User: The target is UPF0235 protein E2598_12195 from Sphingomonadales: MTPTFWRTDGEDALLAIRLTPRSAKEQISGLWQDEKGAVWLQVQVRAVPEKGRANDALLRLLAKALHIPAKTMKLDSGDTSRLKRVRLIGKAQEVADLTKEWMKDDNGQAD

The starting antibody Fv, numbered sequentially along each chain, is: VH: QVQLQESGPGLVKPSQTLSLTCSFSGFSYSNLGAGWGWIRQPSGKGLEWLAYIDDDDDPDYNPSLKSRLTISKDTSKNQVSLKITSVTAADTAVYFCARSLLPVFDYWGQGTLVTVSS VL: DIQMTQSTSSLSASVGDRVTITCRASQRIDNSLAWYQQKPGKAVKLLIYYTSLLRSGVPSRFSGSGSGTDYTLTISSLQQEDFATYFCQQIYSEPRTFGQGTKLEIK

A model of the two together, with the target as the first chain:
């Protein structure tokens, strides 16, 4: 079973995010595994970590990257923390469909 | 299915510019950190990361070679290109293009040999 | 630059053996490490990413482990098709450097 940065909660998707504010680039920059083995999606934004600016930049970047409307997203935890949980309301199936293309073996070698 | 194929000149004279093209097909547009990179392998040696370009056309280069490298992407042609200026015999290698996802190279081309010789 | 060292350049083993290939980083890399398989005349194949995550379609006899600076690739029961050169790569910072490779020879 491959660990992943998201899980379902009913019909919602809950994403584990490690946010780096004040970055030179805005991007999804990789995965990070914490000391307990949990997997987080690393995201970089240019915004400063003040008054929700970095949180807003995060949600806009995720909306662009996932093709999921930002209005369906809210911050469940980590308002003042770099380790955040972002809820995509009613979007569990869309995230599942997106991530099944992840690291897919080519030339028919995957089942 | 994703496929990548490098195309290059085979032989280049010293001091000239080496131009490489990678044609790609069969990929779906997923933007979870996707992009394209170039890696080279001199004969009997290891792999050297050269350059990467993301979906926003934002390049990154190996700092030791940065002044000589240019990476670019033409999505209308499904191509990524690499130029290396002022080549010497040290640039003789097999050159690979690869698709990057969450900076891991999950699909590679078969490589193209470039020899720098008078 | 982060240096990646594979101290063994070549290994000999028989079909059915358990094989371990090691890779050491010059600094901590937060498990940001991939393993690749290279065979002559074939495209390089990704096996494992982020230390232990197996790419879909890669046989389960391949596994990865490690932390800090020390990482391993394990083949639990070597098969004839596993004859290849194996490279590690750190993906923690740029340039995304590779180890020198370990050639696995099957007898």
């Amino acid at each position: 079973m491959t660990p992943t940065f998201w899980r379902t909660d009913g019909e919602d998707a809950l994403l584990a995010i490690r946010l780096t504010p004040r970055s030179a680039k805005e991007q999804i920059s990789g995965l990070w595994q914490d000391e307990k083995g949990a997997v987080w999606l690393q995201v970089q934004v240019r915004a400063v970590p003040e008054k929700g600016r970095a949180n807003d930049a995060l949600l806009r970047l995720l909306a662009k990257a996932l093709h999921i409307p930002a209005k369906t997203m809210k911050l469940d935890s980590g308002d003042t923390s770099r380790l955040k949980r972002v809820r995509l309301i009613g979007k569990a199936q869309e995230v599942a469909d997106l991530t099944k293309e992840w690291m897919k073996d080519d030339n028919g070698q995957a089942d | 299915q994703v496929q990548l194929q490098e195309s290059g000149p085979g032989l280049v004279k010293p001091s000239q510019t080496l131009s490489l093209t990678c044609s790609f097909s069969g990929f779906s547009y997923s933007n979870l950190g996707a992009g394209w990179g170039w890696i080279r392998q001199p004969s009997g040696k290891g792999l050297e990361w050269l350059a990467y370009i993301d979906d926003d056309d934002d390049p990154d280069y190996n700092p030791s070679l940065k002044s000589r490298l240019t990476i670019s992407k033409d999505t209308s042609k499904n191509q990524v290109s690499l130029k290396i200026t002022s080549v010497t015999a040290a640039d003789t290698a097999v050159y690979f293009c690869a698709r990057s996802l969450l900076p891991v190279f999950d699909y590679w081309g078969q490589g193209t040999l470039v020899t720098v010789s008078s | 630059d982060i240096q990646m060292t594979q101290s063994t350049s070549s290994l000999s083993a028989s079909v059915g053996d358990r094989v371990t290939i090691t890779c050491r980083a010059s600094q901590r890399i937060d498990n940001s490490l991939a393993w690749y398989q290279q065979k002559p005349g074939k495209a390089v194949k990704l096996l494992i990413y982020y230390t232990s995550l197996l790419r879909s379609g890669v046989p389960s006899r391949f596994s990865g482990s490690g932390s800090g600076t020390d990482y391993t690739l394990t083949i639990s029961s070597l098969q004839q098709e596993d004859f290849a050169t194996y490279f590690c790569q750190q993906i923690y910072s740029e340039p995304r450097t590779f180890g020198q490779g370990t050639k696995l020879e099957i007898k």

Advisor: Every structure and effect on binding here is a model's prediction, with no assay behind it.

User: With H: and L: marking the heavy and light chains, and target residues unprefixed, what does H:G33→L/H:A34→T/H:W36→I do to affinity?

Advisor: It lowers predicted affinity, so the starting design remains the parent. There, H:G33 grazes I28, while H:A34 and H:W36 make no steady target contact. The candidate has no reliable pose, leaving the cause unclear.

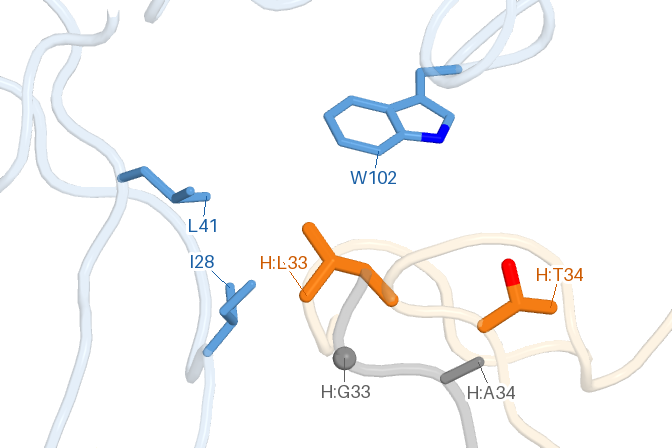
H:G33→L/H:A34→T is shown near I28, L41 and W102, with old side chains gray, new ones orange and target residues blue. Dashes in these pictures mark polar contacts in a single prediction; the text goes by what most predictions agree on, which may be fewer bonds.

User: Does H:L32→G/H:D56→Q/L:L53→M leave affinity intact?

Advisor: Yes, predicted affinity is about the same, and the parent stays. H:G32 gives up packing on L66 and L98, and the salt bridges from H:D56 to K64 and H:D58 to K25 disappear. L:M53 trades P3 for hydrophobic L31 and V39, which may compensate.

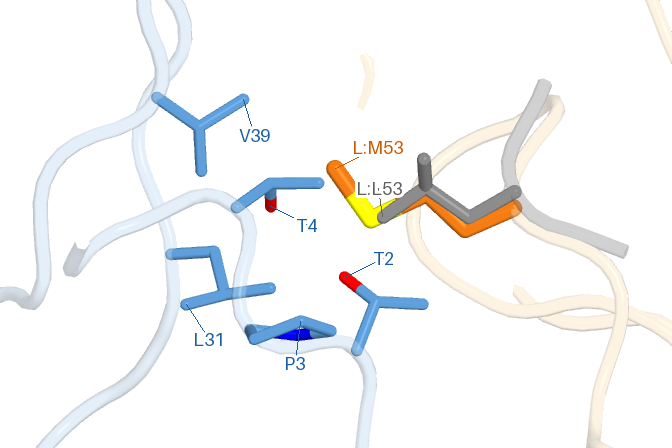
L:L53→M is shown with P3, L31 and V39.

User: Classify H:D54→N/H:L102→Y/H:V104→Q as affinity-enhancing, affinity-reducing or neutral.

Advisor: Strongly affinity-reducing, as modelled. In the parent, H:L102 rests against G30, L31 and W102, H:V104 meets M103, and H:D54 has no steady partner. The new pose is uncertain, but bulkier or more polar side chains may suit this hydrophobic patch poorly.

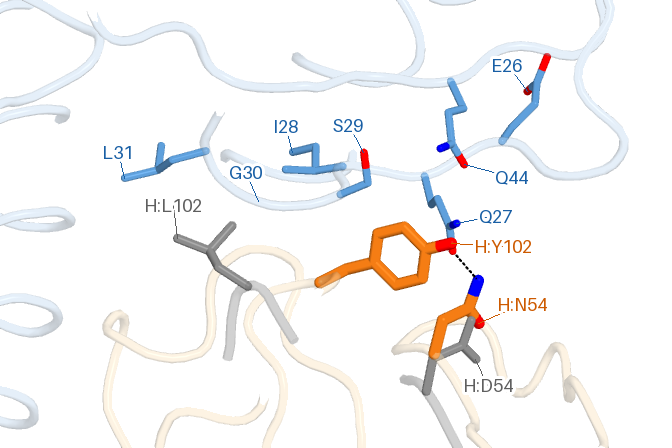
H:L102→Y/H:D54→N is shown with the stretch from E26 to L31.

User: Should I expect H:D56→Q/H:V104→F/L:N31→R/L:R55→I to boost binding?

Advisor: No, expect a steep decline. The mutations remove the charge that pairs with K64, enlarge a side chain against M103, and replace L:R55, which lies along M103 and D105 and hydrogen-bonds to the K104 backbone. Without a dependable pose, none can be singled out.

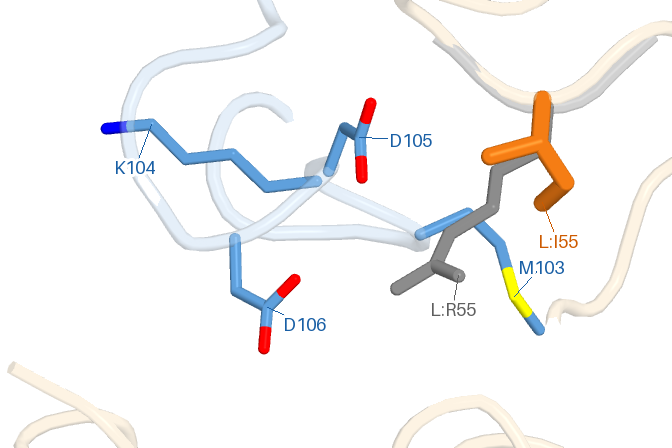
L:R55→I is overlaid on the parent's pose beside M103, K104 and D105.

User: What does H:G33→F/H:P59→T/H:D106→H/L:L53→F do to affinity?

Advisor: It lowers it, by prediction. Rings replace smaller residues beside I28, M103 and P3, while H:P59 only brushes K25 in the parent. Crowding is possible, but the new contacts are unresolved.

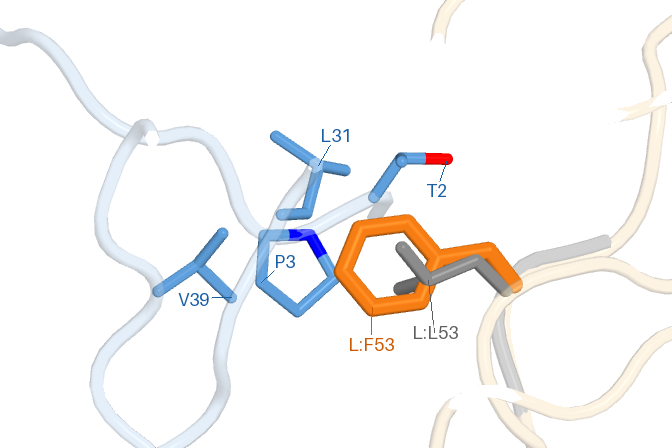
L:L53→F is overlaid on the parent's pose near P3, L31 and V39.

User: Does H:S28→Y/H:L101→M/L:N31→H/L:R55→S leave affinity intact?

Advisor: No, predicted affinity drops sharply. The parent's H:S28 hydrogen-bonds to E101, and H:L101 packs against W102 and M103. The candidate cannot be placed reliably, though serine probably lacks the reach of L:R55 toward K104.

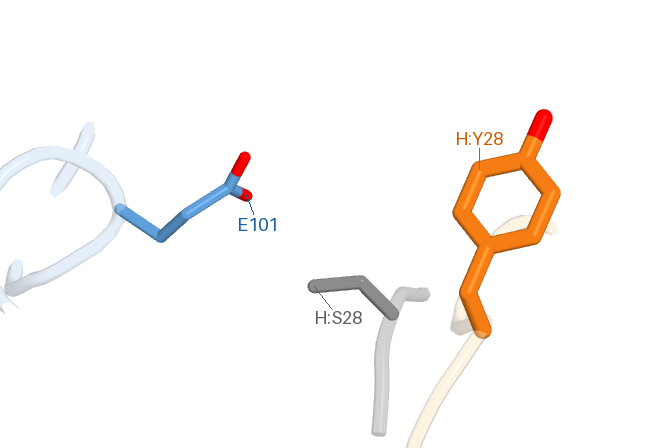
H:S28→Y is overlaid on the parent's pose beside E101.

User: How would you classify H:L32→G/H:L101→M/L:L53→I/L:S56→A?

Advisor: Strongly affinity-reducing in the prediction, with no settled pose. Glycine removes the side chain touching L66 and L98, yet an earlier candidate tolerates that. The accompanying mutations near W102, M103 and P3 may make the difference.

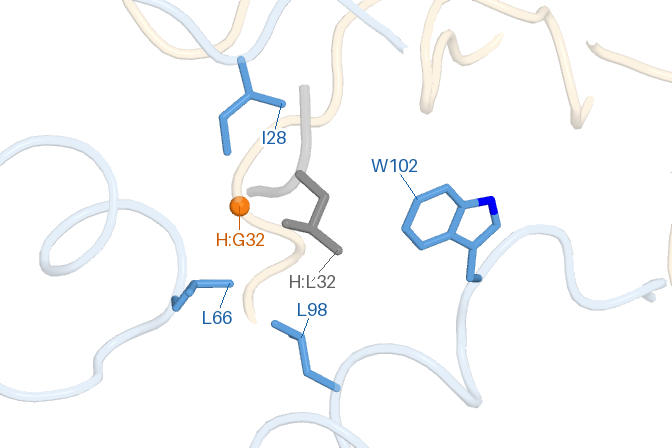
H:L32→G is overlaid on the parent's pose near L66, L98 and W102.

User: Should I expect H:G35→D/H:P59→T/L:L53→F to boost binding?

Advisor: No, expect a large decline. Of these positions, only L:L53 has a firm target contact in the parent, with P3. No clear pose emerges, so the contacts don't explain the loss.

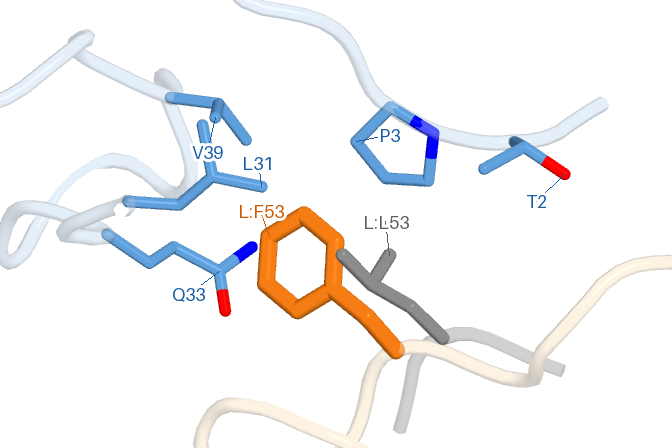
L:L53→F is shown with P3, L31, Q33 and V39.

User: What does H:S28→Y/H:S30→Y/L:Y49→M/L:Y50→L do to affinity?

Advisor: It greatly lowers computed affinity. The parent's light-chain tyrosines cover G30, L31 and M103, with L:Y50 hydrogen-bonding to the L31 backbone. Losing those rings, or adding bulk near E101 and L98, could be responsible, though the new pose is uncertain.

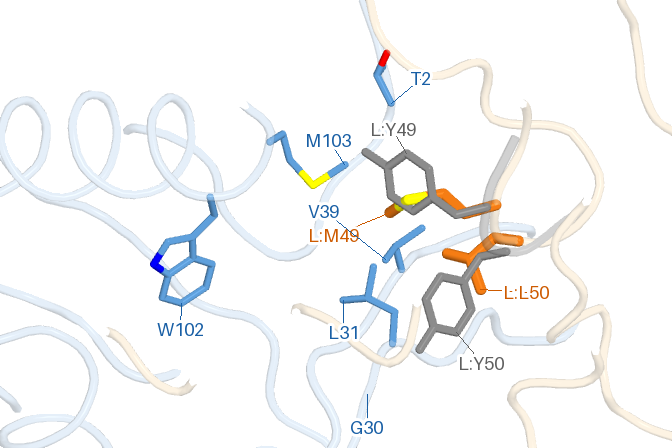
L:Y50→L/L:Y49→M is shown with G30, L31 and M103.

User: Does H:D58→R/H:P103→S/H:V104→I/L:Y49→H leave affinity intact?

Advisor: No, modelled affinity falls steeply. Arginine puts a positive charge where H:D58 pairs with K25, and two side chains against M103 change. Repulsion and disturbed packing are plausible, but there is no trustworthy pose to check.

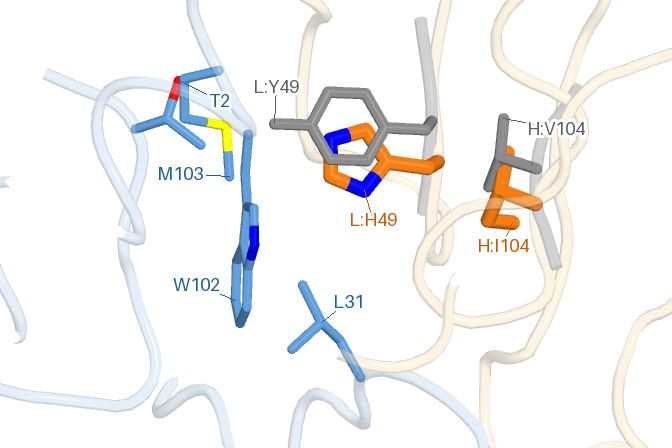
L:Y49→H/H:V104→I is shown with L31, W102 and M103.

User: Classify H:L32→M/H:G33→Q/H:Y107→A.

Advisor: Affinity-reducing, as predicted. Alanine cannot reproduce the H:Y107 hydrogen bond to the K104 backbone, and the other mutations border hydrophobic I28, L66 and L98. Either site might matter, as the candidate's placement is unresolved.

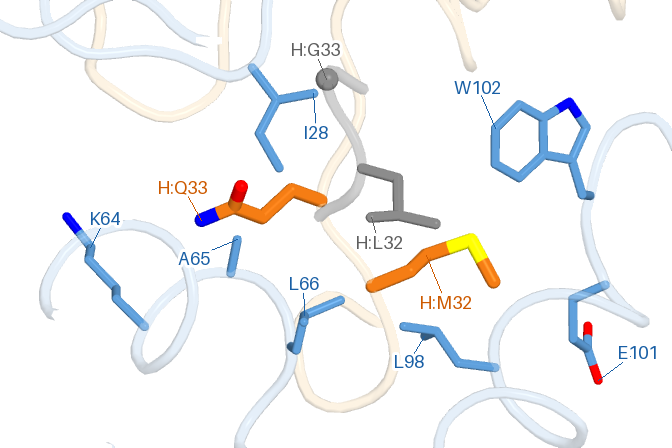
H:L32→M/H:G33→Q is overlaid on the parent's pose near I28, L66 and L98.

User: Should I expect H:G33→L/H:L101→Y/H:F105→L/L:N31→T to boost binding?

Advisor: Yes, a boost is predicted, and this candidate becomes the parent. H:L33 packs against I28 and L66, where glycine only grazes I28. H:Y101 keeps the W102 contact, leaves M103 and hydrogen-bonds to the L98 backbone. L:T31 skims Q33, and H:L105 makes no steady contact.

The pose shifts, adding packing on A65, L98 and L41 while losing the salt bridges to K25 and K64. Better hydrophobic burial may outweigh those charge pairs. Still, H:G33→L also appears in the first candidate, so any benefit seems to depend on its companions.

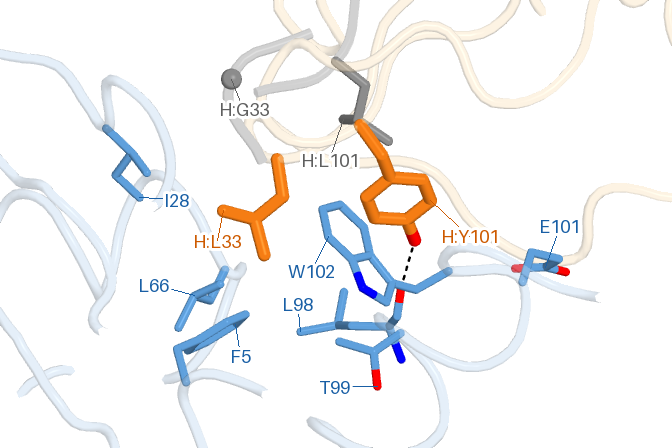
H:L101→Y/H:G33→L is shown with I28, L66, L98 and W102.

User: What does H:D54→N/H:P103→N/H:D106→N do to affinity?

Advisor: It raises predicted affinity, making this the new parent. H:N103 hydrogen-bonds to the S29 backbone, using an amide that proline lacks. At H:N106, the backbone partner switches from M103 to W102, while H:N54 makes no steady contact. Some packing on L66, L98 and G30 is lost, and H:Y101 gains E101. Neutral amides may suit these backbone groups, though no mutation is tested alone.

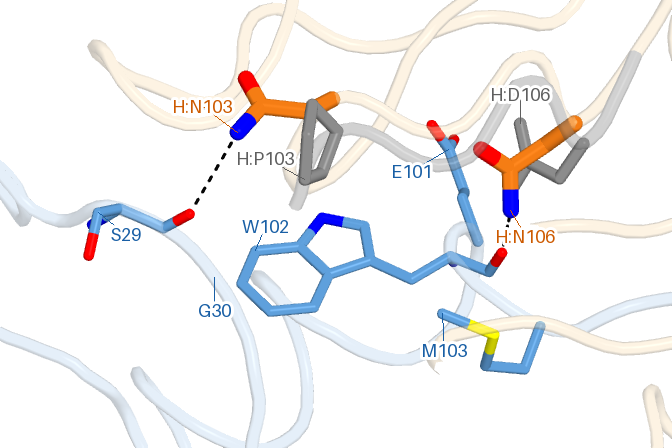
H:D106→N/H:P103→N is shown with S29, W102 and M103.

User: Does H:G26→N/H:Y29→S/H:N31→K/L:L53→T leave affinity intact?

Advisor: No, expected affinity drops sharply. H:S29 loses the tyrosine's contact with H67, H:K31 leaves A65 and L98 for H67, and L:T53 meets P3 instead of L31 and V39. The pose shifts, and L:Y49 also loses L31. Uncovering that hydrophobic surface is a plausible cost.

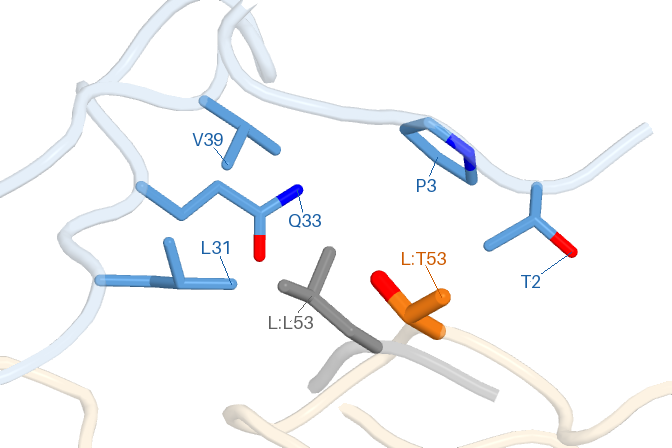
L:L53→T is shown with P3, L31 and V39.

User: Classify H:L33→G/H:N106→H/L:S52→N/L:E94→I.

Advisor: Affinity-reducing, as computed. Glycine gives up packing on I28 and W102, and H:H106 touches W102 without the backbone hydrogen bond. L:N52 preserves a hydrogen bond to Q33, while L:I94 loses a faint contact with K25. A restored salt bridge from H:D60 to K25 apparently cannot compensate.

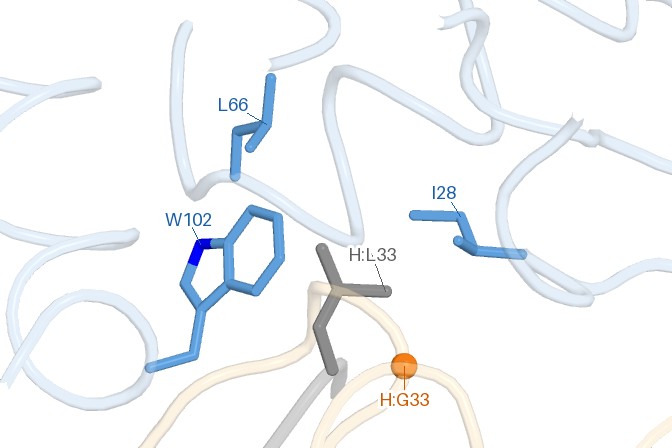
H:L33→G is shown with I28, L66 and W102.

User: Should I expect H:L33→G/H:N106→H/L:S52→N to boost binding?

Advisor: No, expect a decline. The same packing and hydrogen bond disappear with L:E94 retained, so its mutation is not needed for the loss. The heavy-chain mutations are the likelier causes, since the Q33 bond survives.

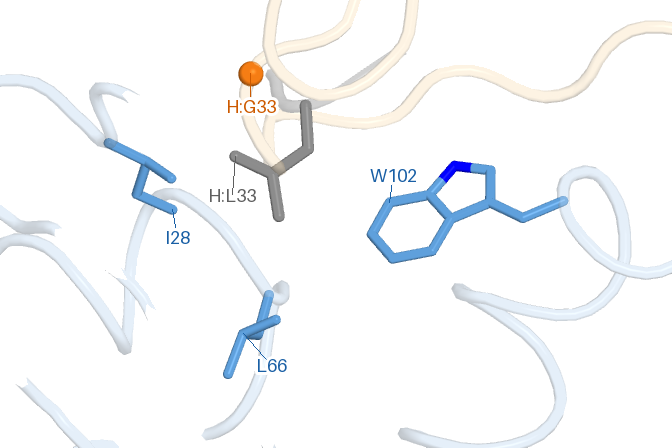
H:L33→G is shown beside I28, L66 and W102.

User: Which design comes out best, and what does this target want?

Advisor: The best carries H:G33→L/H:D54→N/H:L101→Y/H:P103→N/H:F105→L/H:D106→N/L:N31→T. Its predicted binding is far better than the starting design's, with moderate confidence in the interface.

Its sequence is: VH: QVQLQESGPGLVKPSQTLSLTCSFSGFSYSNLLAGWGWIRQPSGKGLEWLAYINDDDDPDYNPSLKSRLTISKDTSKNQVSLKITSVTAADTAVYFCARSYLNVLNYWGQGTLVTVSS VL: DIQMTQSTSSLSASVGDRVTITCRASQRIDTSLAWYQQKPGKAVKLLIYYTSLLRSGVPSRFSGSGSGTDYTLTISSLQQEDFATYFCQQIYSEPRTFGQGTKLEIK

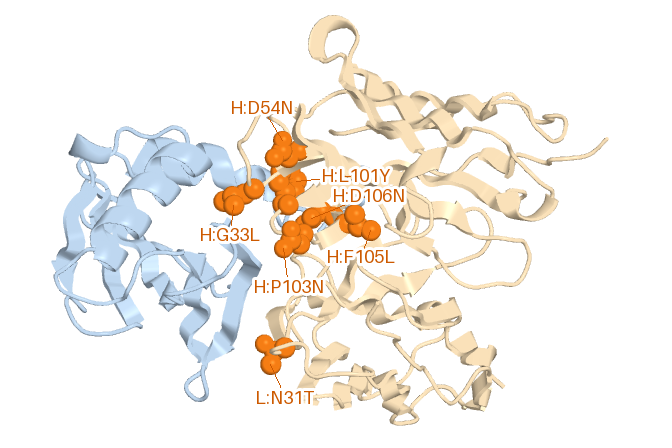
The whole final complex is shown with the target pale blue, the binder pale orange and side chains differing from the start as orange spheres.

The predictions favor hydrophobic and aromatic cover over I28, L31, V39, W102 and M103, supplied by leucines H:L33, H:L102 and L:L53 and tyrosines H:Y101, L:Y49 and L:Y50. Alongside, H:Y29, H:N31 and H:L32 cover the region around A65 and H67.

They also favor hydrogen-bond donors facing the target's backbone: H:N103 at S29, H:N106 at W102, H:Y107 at E101 and L:R55 at K104. Salt bridges to K25 and K64 appear dispensable.

They disfavor candidates that shrink H:L33 or L:R55, replace the light-chain tyrosines, put threonine or phenylalanine in place of L:L53, swap H:N106 for histidine, or enlarge H:L102 or H:V104. Because the mutations come in groups, each of these preferences remains an inference.